Student: The target is the Enterocin A immunity protein from Enterococcaceae, and the binder is an antibody Fv.

Target sequence: MKDIKILKTQYQILLDNLIHYGDKSNIPQIQTIKYILNLLDSNPDMTQIKTMNESLYPPRGGLGEFYVWDDDYDKRIDLNEPIDKAKSITWEILMKD

Starting heavy and light chains: VH: QVQLQQPGAELVKPGASVKLSCKASGYTSPKHEIHWVKQRPGRGLEWIGRIAQNGFNYKYNEKFKSKATLTVDKPSSTAYMQLSSLTSEDSAVYYCARDGSNKHYGMGYWGQGTTLTVSS VL: QAVVTQESALTTSPGETVTLTCRSSTGAITTSHNVNWVQEKPDHLFTGLIGGISNRIPGVPARFSGSLIGDKAALTITGAQTEDEAIYFCALEIGFHWVFGGGTKLTVL

A model of the two together, with the target as the first chain:
Amino acid sequence: MKDIKILKTQYQILLDNLIHYGDKSNIPQIQTIKYILNLLDSNPDMTQIKTMNESLYPPRGGLGEFYVWDDDYDKRIDLNEPIDKAKSITWEILMKD
Amino acid sequence: QVQLQQPGAELVKPGASVKLSCKASGYTSPKHEIHWVKQRPGRGLEWIGRIAQNGFNYKYNEKFKSKATLTVDKPSSTAYMQLSSLTSEDSAVYYCARDGSNKHYGMGYWGQGTTLTVSS
Amino acid sequence: QAVVTQESALTTSPGETVTLTCRSSTGAITTSHNVNWVQEKPDHLFTGLIGGISNRIPGVPARFSGSLIGDKAALTITGAQTEDEAIYFCALEIGFHWVFGGGTKLTVL
């Protein structure tokens, strides 16, 4: 219950940043996150969501290569902090034993 | 004290794959990044890519995207680089390097390197 | 593709101050760039010295300092010692990628 609220918040952060800063190569991740958010609003299958979360991180591309570039190093760190945090929080909730 | 442990040498045949390891010890954080660097005599240093120790933040030098695959085993704090379709051009010393701080300043701590020899 | 350029070789003496430079083909290096300085000693011994522009890696002797000089990043060794004889690489972060310079061979005589 609390985990579902946290997951919805963090996936929304990822989605908003992907829409704002992403490119065509991120369309599959955007579609997957939208589908995860719909599942979380209903009777979610957490095993299905775990599998979908894993699919966001292929060995190349995907969410793992999604960073926001800025020439200003300090601003770049600030822009990426919520993205990195959202990746970590969603992973910890879904991949815990 | 931070240490990065790499095997000293690997001998492999052309066309094969190899998986090079980099085990971090001492203080670690999920946000620390492991960088991989190639050194050949007379060719200087080439940056291959980076991966966070949480396993899901990574980037590759375009030159190496079809050659190298970076992964992390979180429980063992071990980063891996798999090199595929090996040729003699892949013979080199391969280093892993970690951030000197949580601010991602780059390659502060270095492993001793793995000498890869690709030979028939 | 960016090219990072360093002096090929420099010679100094114990106690002297020496400055190594690092230039980018993409333009001036500024305070918003991330530059690393790395020392290579014999038997492939690599040690990170400086991160960012001027942030000394923990444990690195205070005689090593990083700065900007005009359009270039600089590594200054204040009071060089014989053990500072090594090859010094700079690396510049561009778009989450790193580009190494060719390295400067420092001789301390």

What is the site like?

Tutor: It spans loops and helices, from target Y57 to W91, mixing aromatic rings, charged side chains and exposed backbone. Numbering is sequential along each chain. Binder residues carry the label heavy or light, and the rest are the target's. Every structure and outcome here is a computer prediction, not a measurement.

Student: My colleague expects the mutation light E93F to bind more poorly than the starting baseline. Is that so?

Tutor: Yes, predicted binding is weaker. Light E93, in CDR-L3, forms a salt bridge with R76. Phenylalanine has no charge to offer the arginine, which may be the reason, though the variant has no reliable pose to inspect.

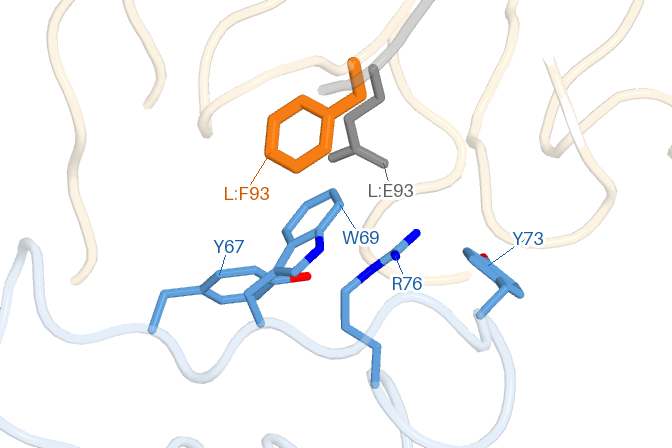
Light E93F near target Y67, W69, Y73 and R76, with the old side chain gray, the new one orange and target residues blue. These views use one predicted model apiece and draw its polar contacts as dashes; the description keeps to bonds found in a majority of the models.

Student: Does light E93Y sacrifice predicted binding strength?

Tutor: Yes, it does, and the pose is again uncertain. Tyrosine adds a hydroxyl that can hydrogen-bond, but apparently that cannot replace a carboxylate opposite R76. The baseline keeps its glutamate.

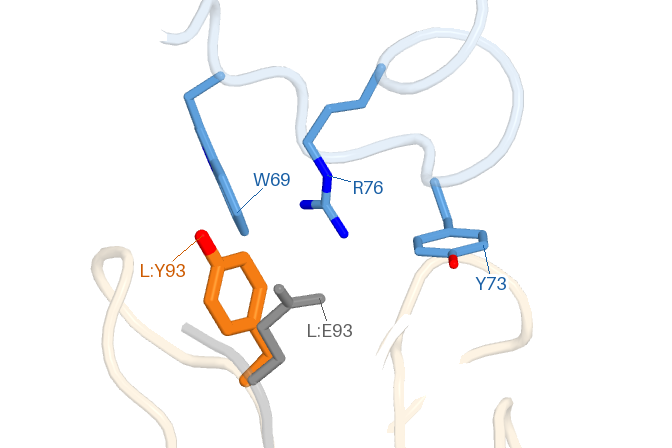
Light E93Y laid onto the earlier design's pose, with target W69, Y73 and R76.

Student: Is heavy Y105F harmful or helpful to the complex?

Tutor: Helpful, by prediction, and it becomes the baseline. Heavy Y105, in CDR-H3, rests against Y73, whereas the phenylalanine, lacking only the hydroxyl, holds no consistent target contact at this step. The contacts don't explain the gain.

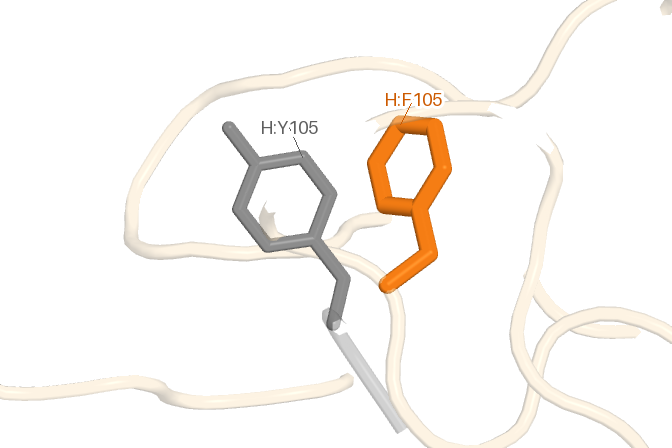
Heavy Y105F, with the old binder laid onto the new pose and no target residue close enough to draw.

Student: If heavy Y58N goes in, is the modelled complex more or less stable?

Tutor: Less stable. Heavy Y58, in CDR-H2, lies against P59, G64 and E65 and hydrogen-bonds to the backbone of P58, while its own backbone bonds to G64 and Y67. The variant cannot be placed with confidence, but asparagine is probably too short to cover that loop.

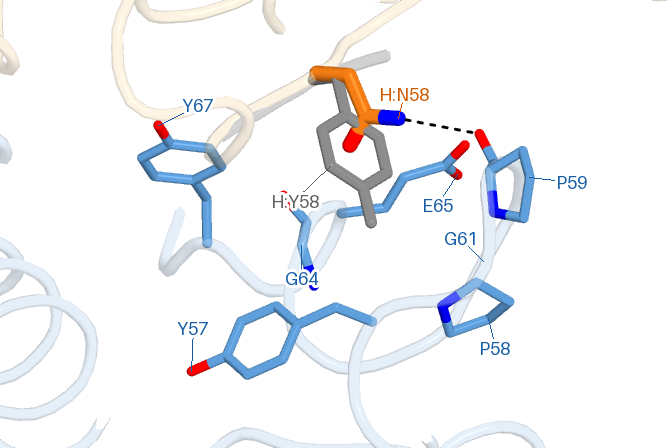
Heavy Y58N with the surrounding target residues, including P58, P59, G64 and E65.

Student: Is predicted binding preserved, improved or reduced following heavy Y58L?

Tutor: Reduced, again without a dependable pose. Leucine is hydrophobic, but has neither the flat ring nor a hydroxyl for P58. A greasy side chain alone seems insufficient, and the tyrosine stays.

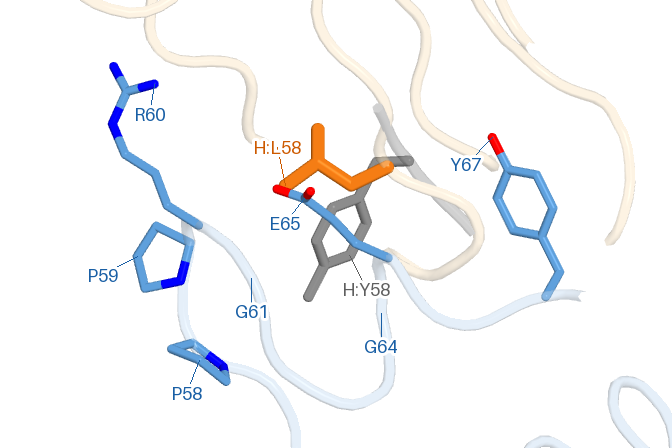
Heavy Y58L beside target residues including P58, P59, R60, G64 and E65.

Student: Is my colleague right that heavy N57E with light F96L should bind more poorly than the baseline?

Tutor: Yes, far more poorly in the prediction. Heavy N57, in CDR-H2, hydrogen-bonds to K87 and meets Y67 through packing and a backbone bond. Light F96, in CDR-L3, nestles against Y67, V68, W69 and R76. With both changed and no trustworthy pose, neither mutation can be singled out.

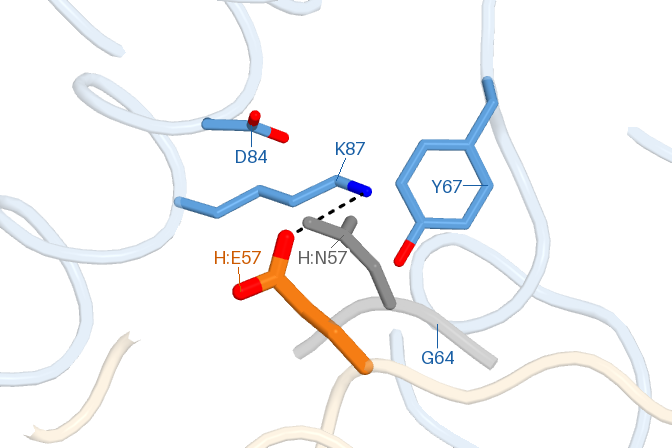
Heavy N57E, one of the two mutations, with target G64, Y67, D84 and K87.

Student: Does heavy F56L cost any predicted strength?

Tutor: No, predicted strength improves greatly, giving a new baseline. Heavy F56, in CDR-H2, touches Y57, K87, S88 and W91. Leucine keeps all but S88. Perhaps a smaller, more flexible hydrophobic group settles better among the two rings and the lysine's carbon chain.

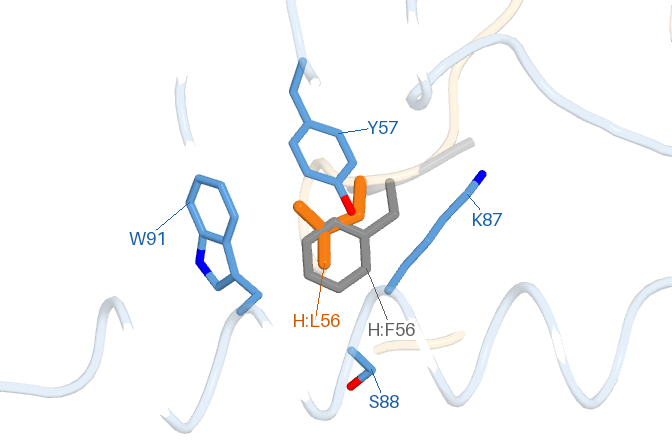
Heavy F56L among target Y57, K87, S88 and W91.

Student: Is heavy N57F harmful or helpful?

Tutor: It is predicted to be harmful. The ring lies against Y67, D84 and K87, but the asparagine's hydrogen bond to K87 is gone. Extra nonpolar contact seems a poor trade beside two charged residues.

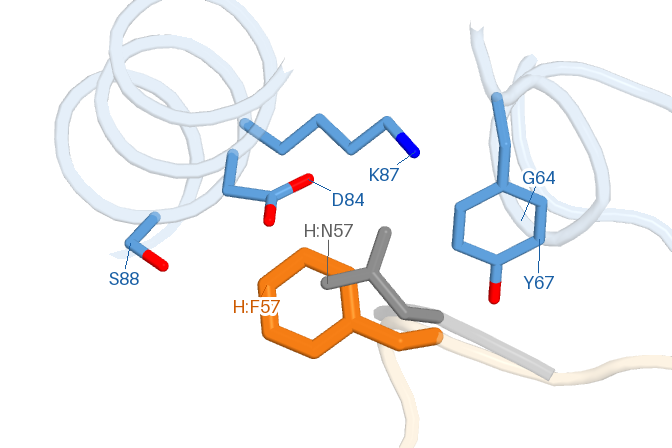
Heavy N57F with target G64, Y67, D84, K87 and S88.

Student: With heavy N54S and heavy L56I together, is the complex more or less stable?

Tutor: Much less stable, as modelled. Heavy N54, in CDR-H2, only grazes S88, and serine makes no lasting contact. Isoleucine meets the same Y57, K87 and W91 as leucine. Elsewhere, the backbone of heavy K103 loses its bond to Y73, and that of heavy Y60 gains one to E65. Isoleucine's branching near the backbone might disturb the loop, but these contacts don't account for so large a drop, and either mutation could be responsible.

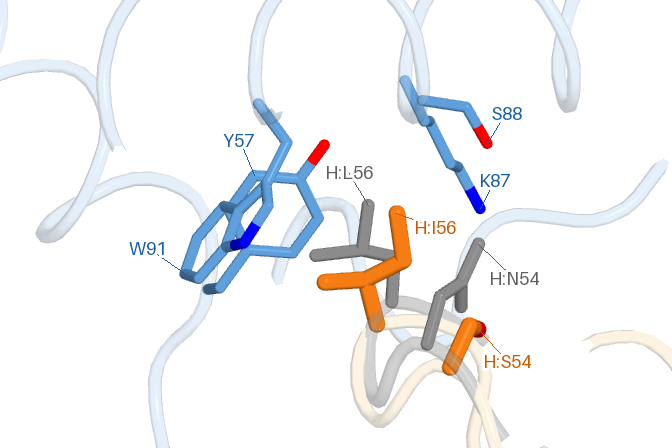
Heavy L56I and heavy N54S with target Y57, K87, S88 and W91.

Student: Does heavy N57L preserve, improve or reduce binding?

Tutor: It reduces predicted binding. Leucine merely brushes G64, F66, D84 and K87, giving up both the Y67 packing and the K87 hydrogen bond. Nearby, heavy K59 swaps its bond to the E65 backbone for a salt bridge with that residue. As with phenylalanine, losing the polar link to K87 is a plausible cause, so asparagine remains.

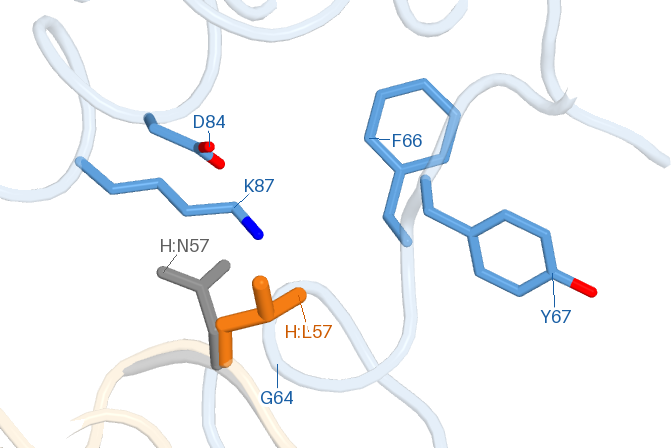
Heavy N57L with target G64, F66, Y67, D84 and K87.

Student: My colleague thinks heavy K31H should bind more poorly than the baseline. Do the predictions agree?

Tutor: No, predicted binding is comparable. Heavy K31, in CDR-H1, has a salt bridge with E81 in this baseline, while histidine just skims D84 and S88. That charge pair evidently adds little. With nothing gained, the lysine is kept.

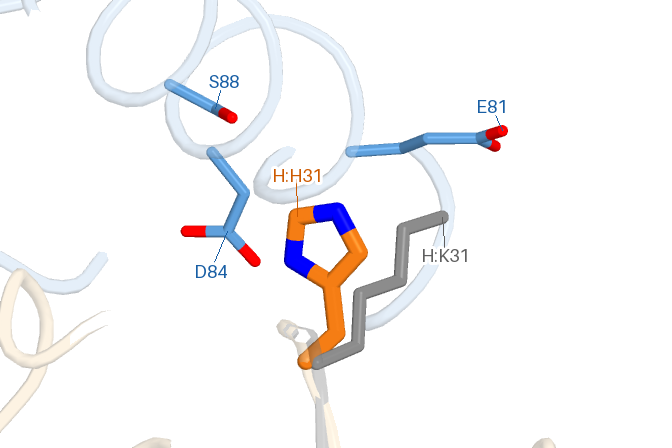
Heavy K31H near target E81, D84 and S88.

Student: Does light T31S sacrifice binding strength?

Tutor: No, computed strength is preserved. Neither threonine nor serine at this CDR-L1 position holds on to the target, so dropping a methyl group plausibly matters little. Around Y73, heavy K103 and heavy H104 pick up packing, while heavy F105, which touches it in the current baseline, lets go. The mutation is not carried forward.

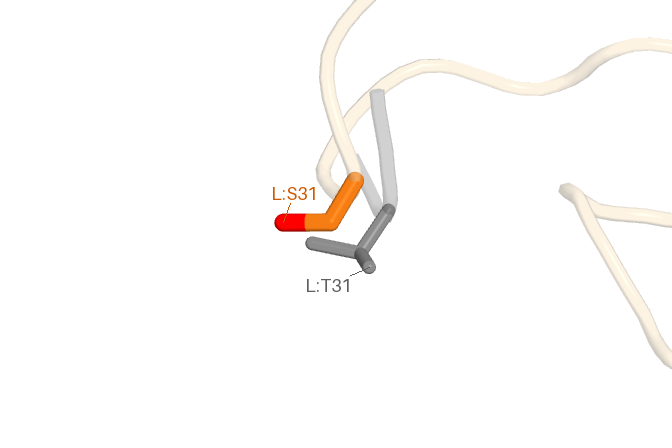
Light T31S, with no target residue close enough to draw.

Student: Is light S32G with light F96A harmful or helpful?

Tutor: The pair is predicted to help, and both join the baseline. Light S32, in CDR-L1, has only glancing contact with D71, D72 and Y73 by now, whereas glycine makes a backbone-to-backbone hydrogen bond with Y73. Light A96 keeps Y67 but gives up V68, W69 and R76.

The heavy chain adjusts too. Heavy Y58 gains packing on R60, and heavy Y60 bonds to the P59 backbone and to E65, while heavy N57, heavy Y58 and heavy K59 lose contacts with Y67. Smaller side chains may let the binder reseat itself, but the credit cannot be divided between the mutations.

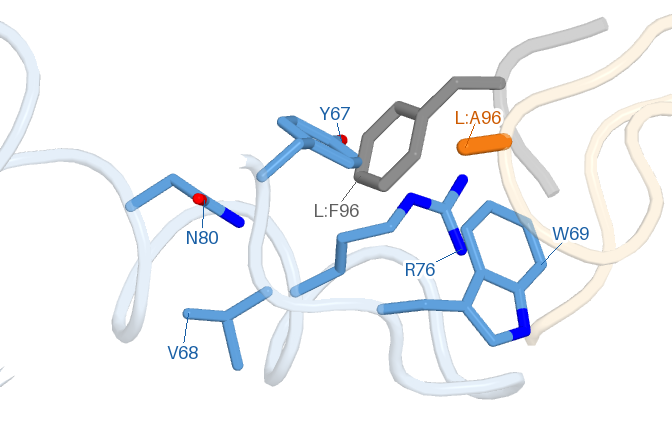
Light F96A, one of the two mutations, with target Y67, V68, W69, R76 and N80.

Student: Would heavy Y58V make the complex more or less stable?

Tutor: Far less stable, the prediction says. Valine retains the backbone bond with G64 and contact with E65, but loses the P58 hydrogen bond and the packing on R60 and G64. Its neighbours suffer as well: heavy K59 loses its hold on E65, and heavy Y60 its bond to P59. New contacts with Y67 and W69 elsewhere do not compensate. Together with asparagine and leucine, this suggests that the tyrosine's ring and reach anchor the whole segment, so it stays.

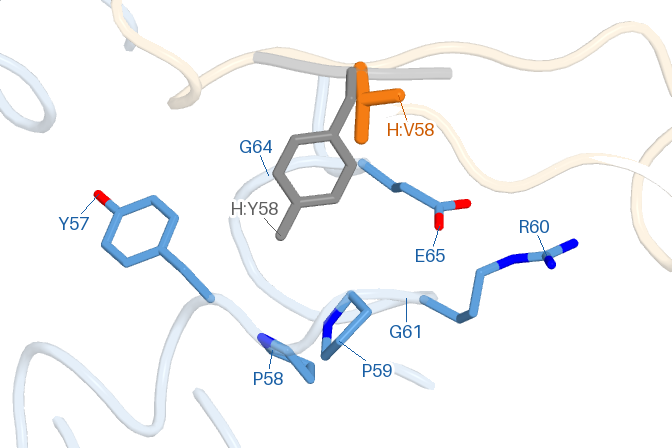
Heavy Y58V beside target residues including P58, P59, R60, G64 and E65.

Student: Is binding preserved, improved or reduced following heavy D99Y?

Tutor: Preserved, in the model. Heavy D99, in CDR-H3, has no persistent target contact, and tyrosine scarcely reaches Y73. Heavy K65 gains a salt bridge with E65 and light N34 meets Y73, but heavy Y58 leaves R60 and heavy F105 leaves Y73. These shifts may cancel, and the baseline is unchanged.

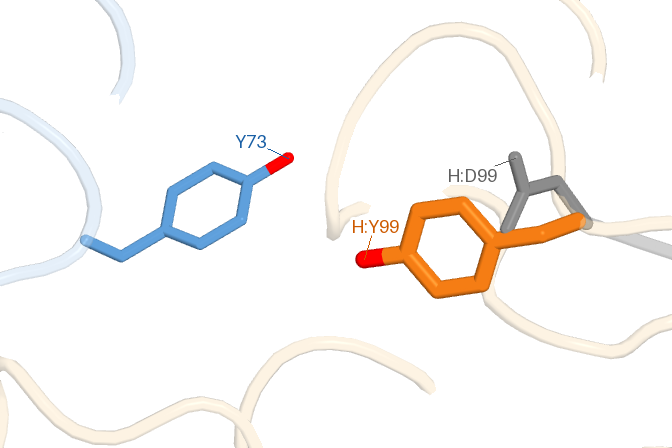
Heavy D99Y near target Y73.

Student: Which design comes out best overall?

Tutor: The one carrying heavy F56L, heavy Y105F, light S32G and light F96A. It is predicted to bind far better than the start, with a confidently modelled interface.

Final heavy and light chains: VH: QVQLQQPGAELVKPGASVKLSCKASGYTSPKHEIHWVKQRPGRGLEWIGRIAQNGLNYKYNEKFKSKATLTVDKPSSTAYMQLSSLTSEDSAVYYCARDGSNKHFGMGYWGQGTTLTVSS VL: QAVVTQESALTTSPGETVTLTCRSSTGAITTGHNVNWVQEKPDHLFTGLIGGISNRIPGVPARFSGSLIGDKAALTITGAQTEDEAIYFCALEIGAHWVFGGGTKLTVL

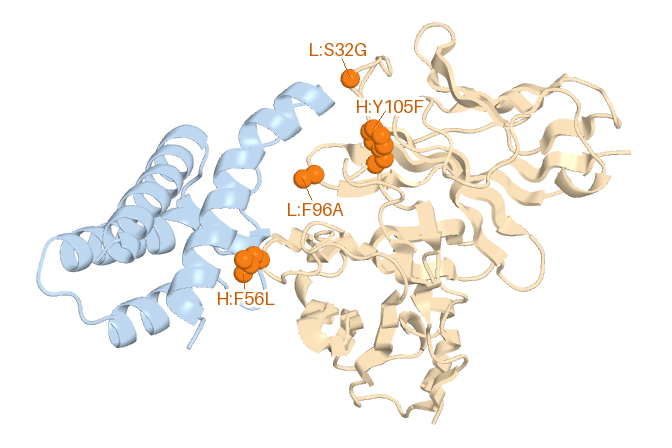
The whole final complex, with the target pale blue, the binder pale orange and side chains that differ from the start as orange spheres.

Student: So what does this target want from a binder?

Tutor: The predictions favor an interface built around CDR-H2: leucine at heavy 56 against Y57, K87 and W91, a small polar asparagine at heavy 57 for K87, and tyrosine at heavy 58 across the loop from P58 to E65. Heavy K59 and the framework residues heavy Y60, heavy K65 and heavy A68 extend that grip, largely through hydrogen bonds involving backbone.

On the other side, they favor an acid at light 93 facing R76, and small residues at light 32 and light 96, a gain seen only as a pair. Y73 is held by backbone bonds from light G32 and heavy K103 and by the ring of heavy F105. Heavy 31, heavy 99 and light 31 tolerate the swaps tried without benefit.

They disfavor aromatics at light 93, hydrophobic replacements at heavy 57 and smaller residues at heavy 58, as well as heavy N54S with heavy L56I, and heavy N57E with light F96L. Here, modelled binding seems to depend more on fit and well-placed polar partners than on added bulk.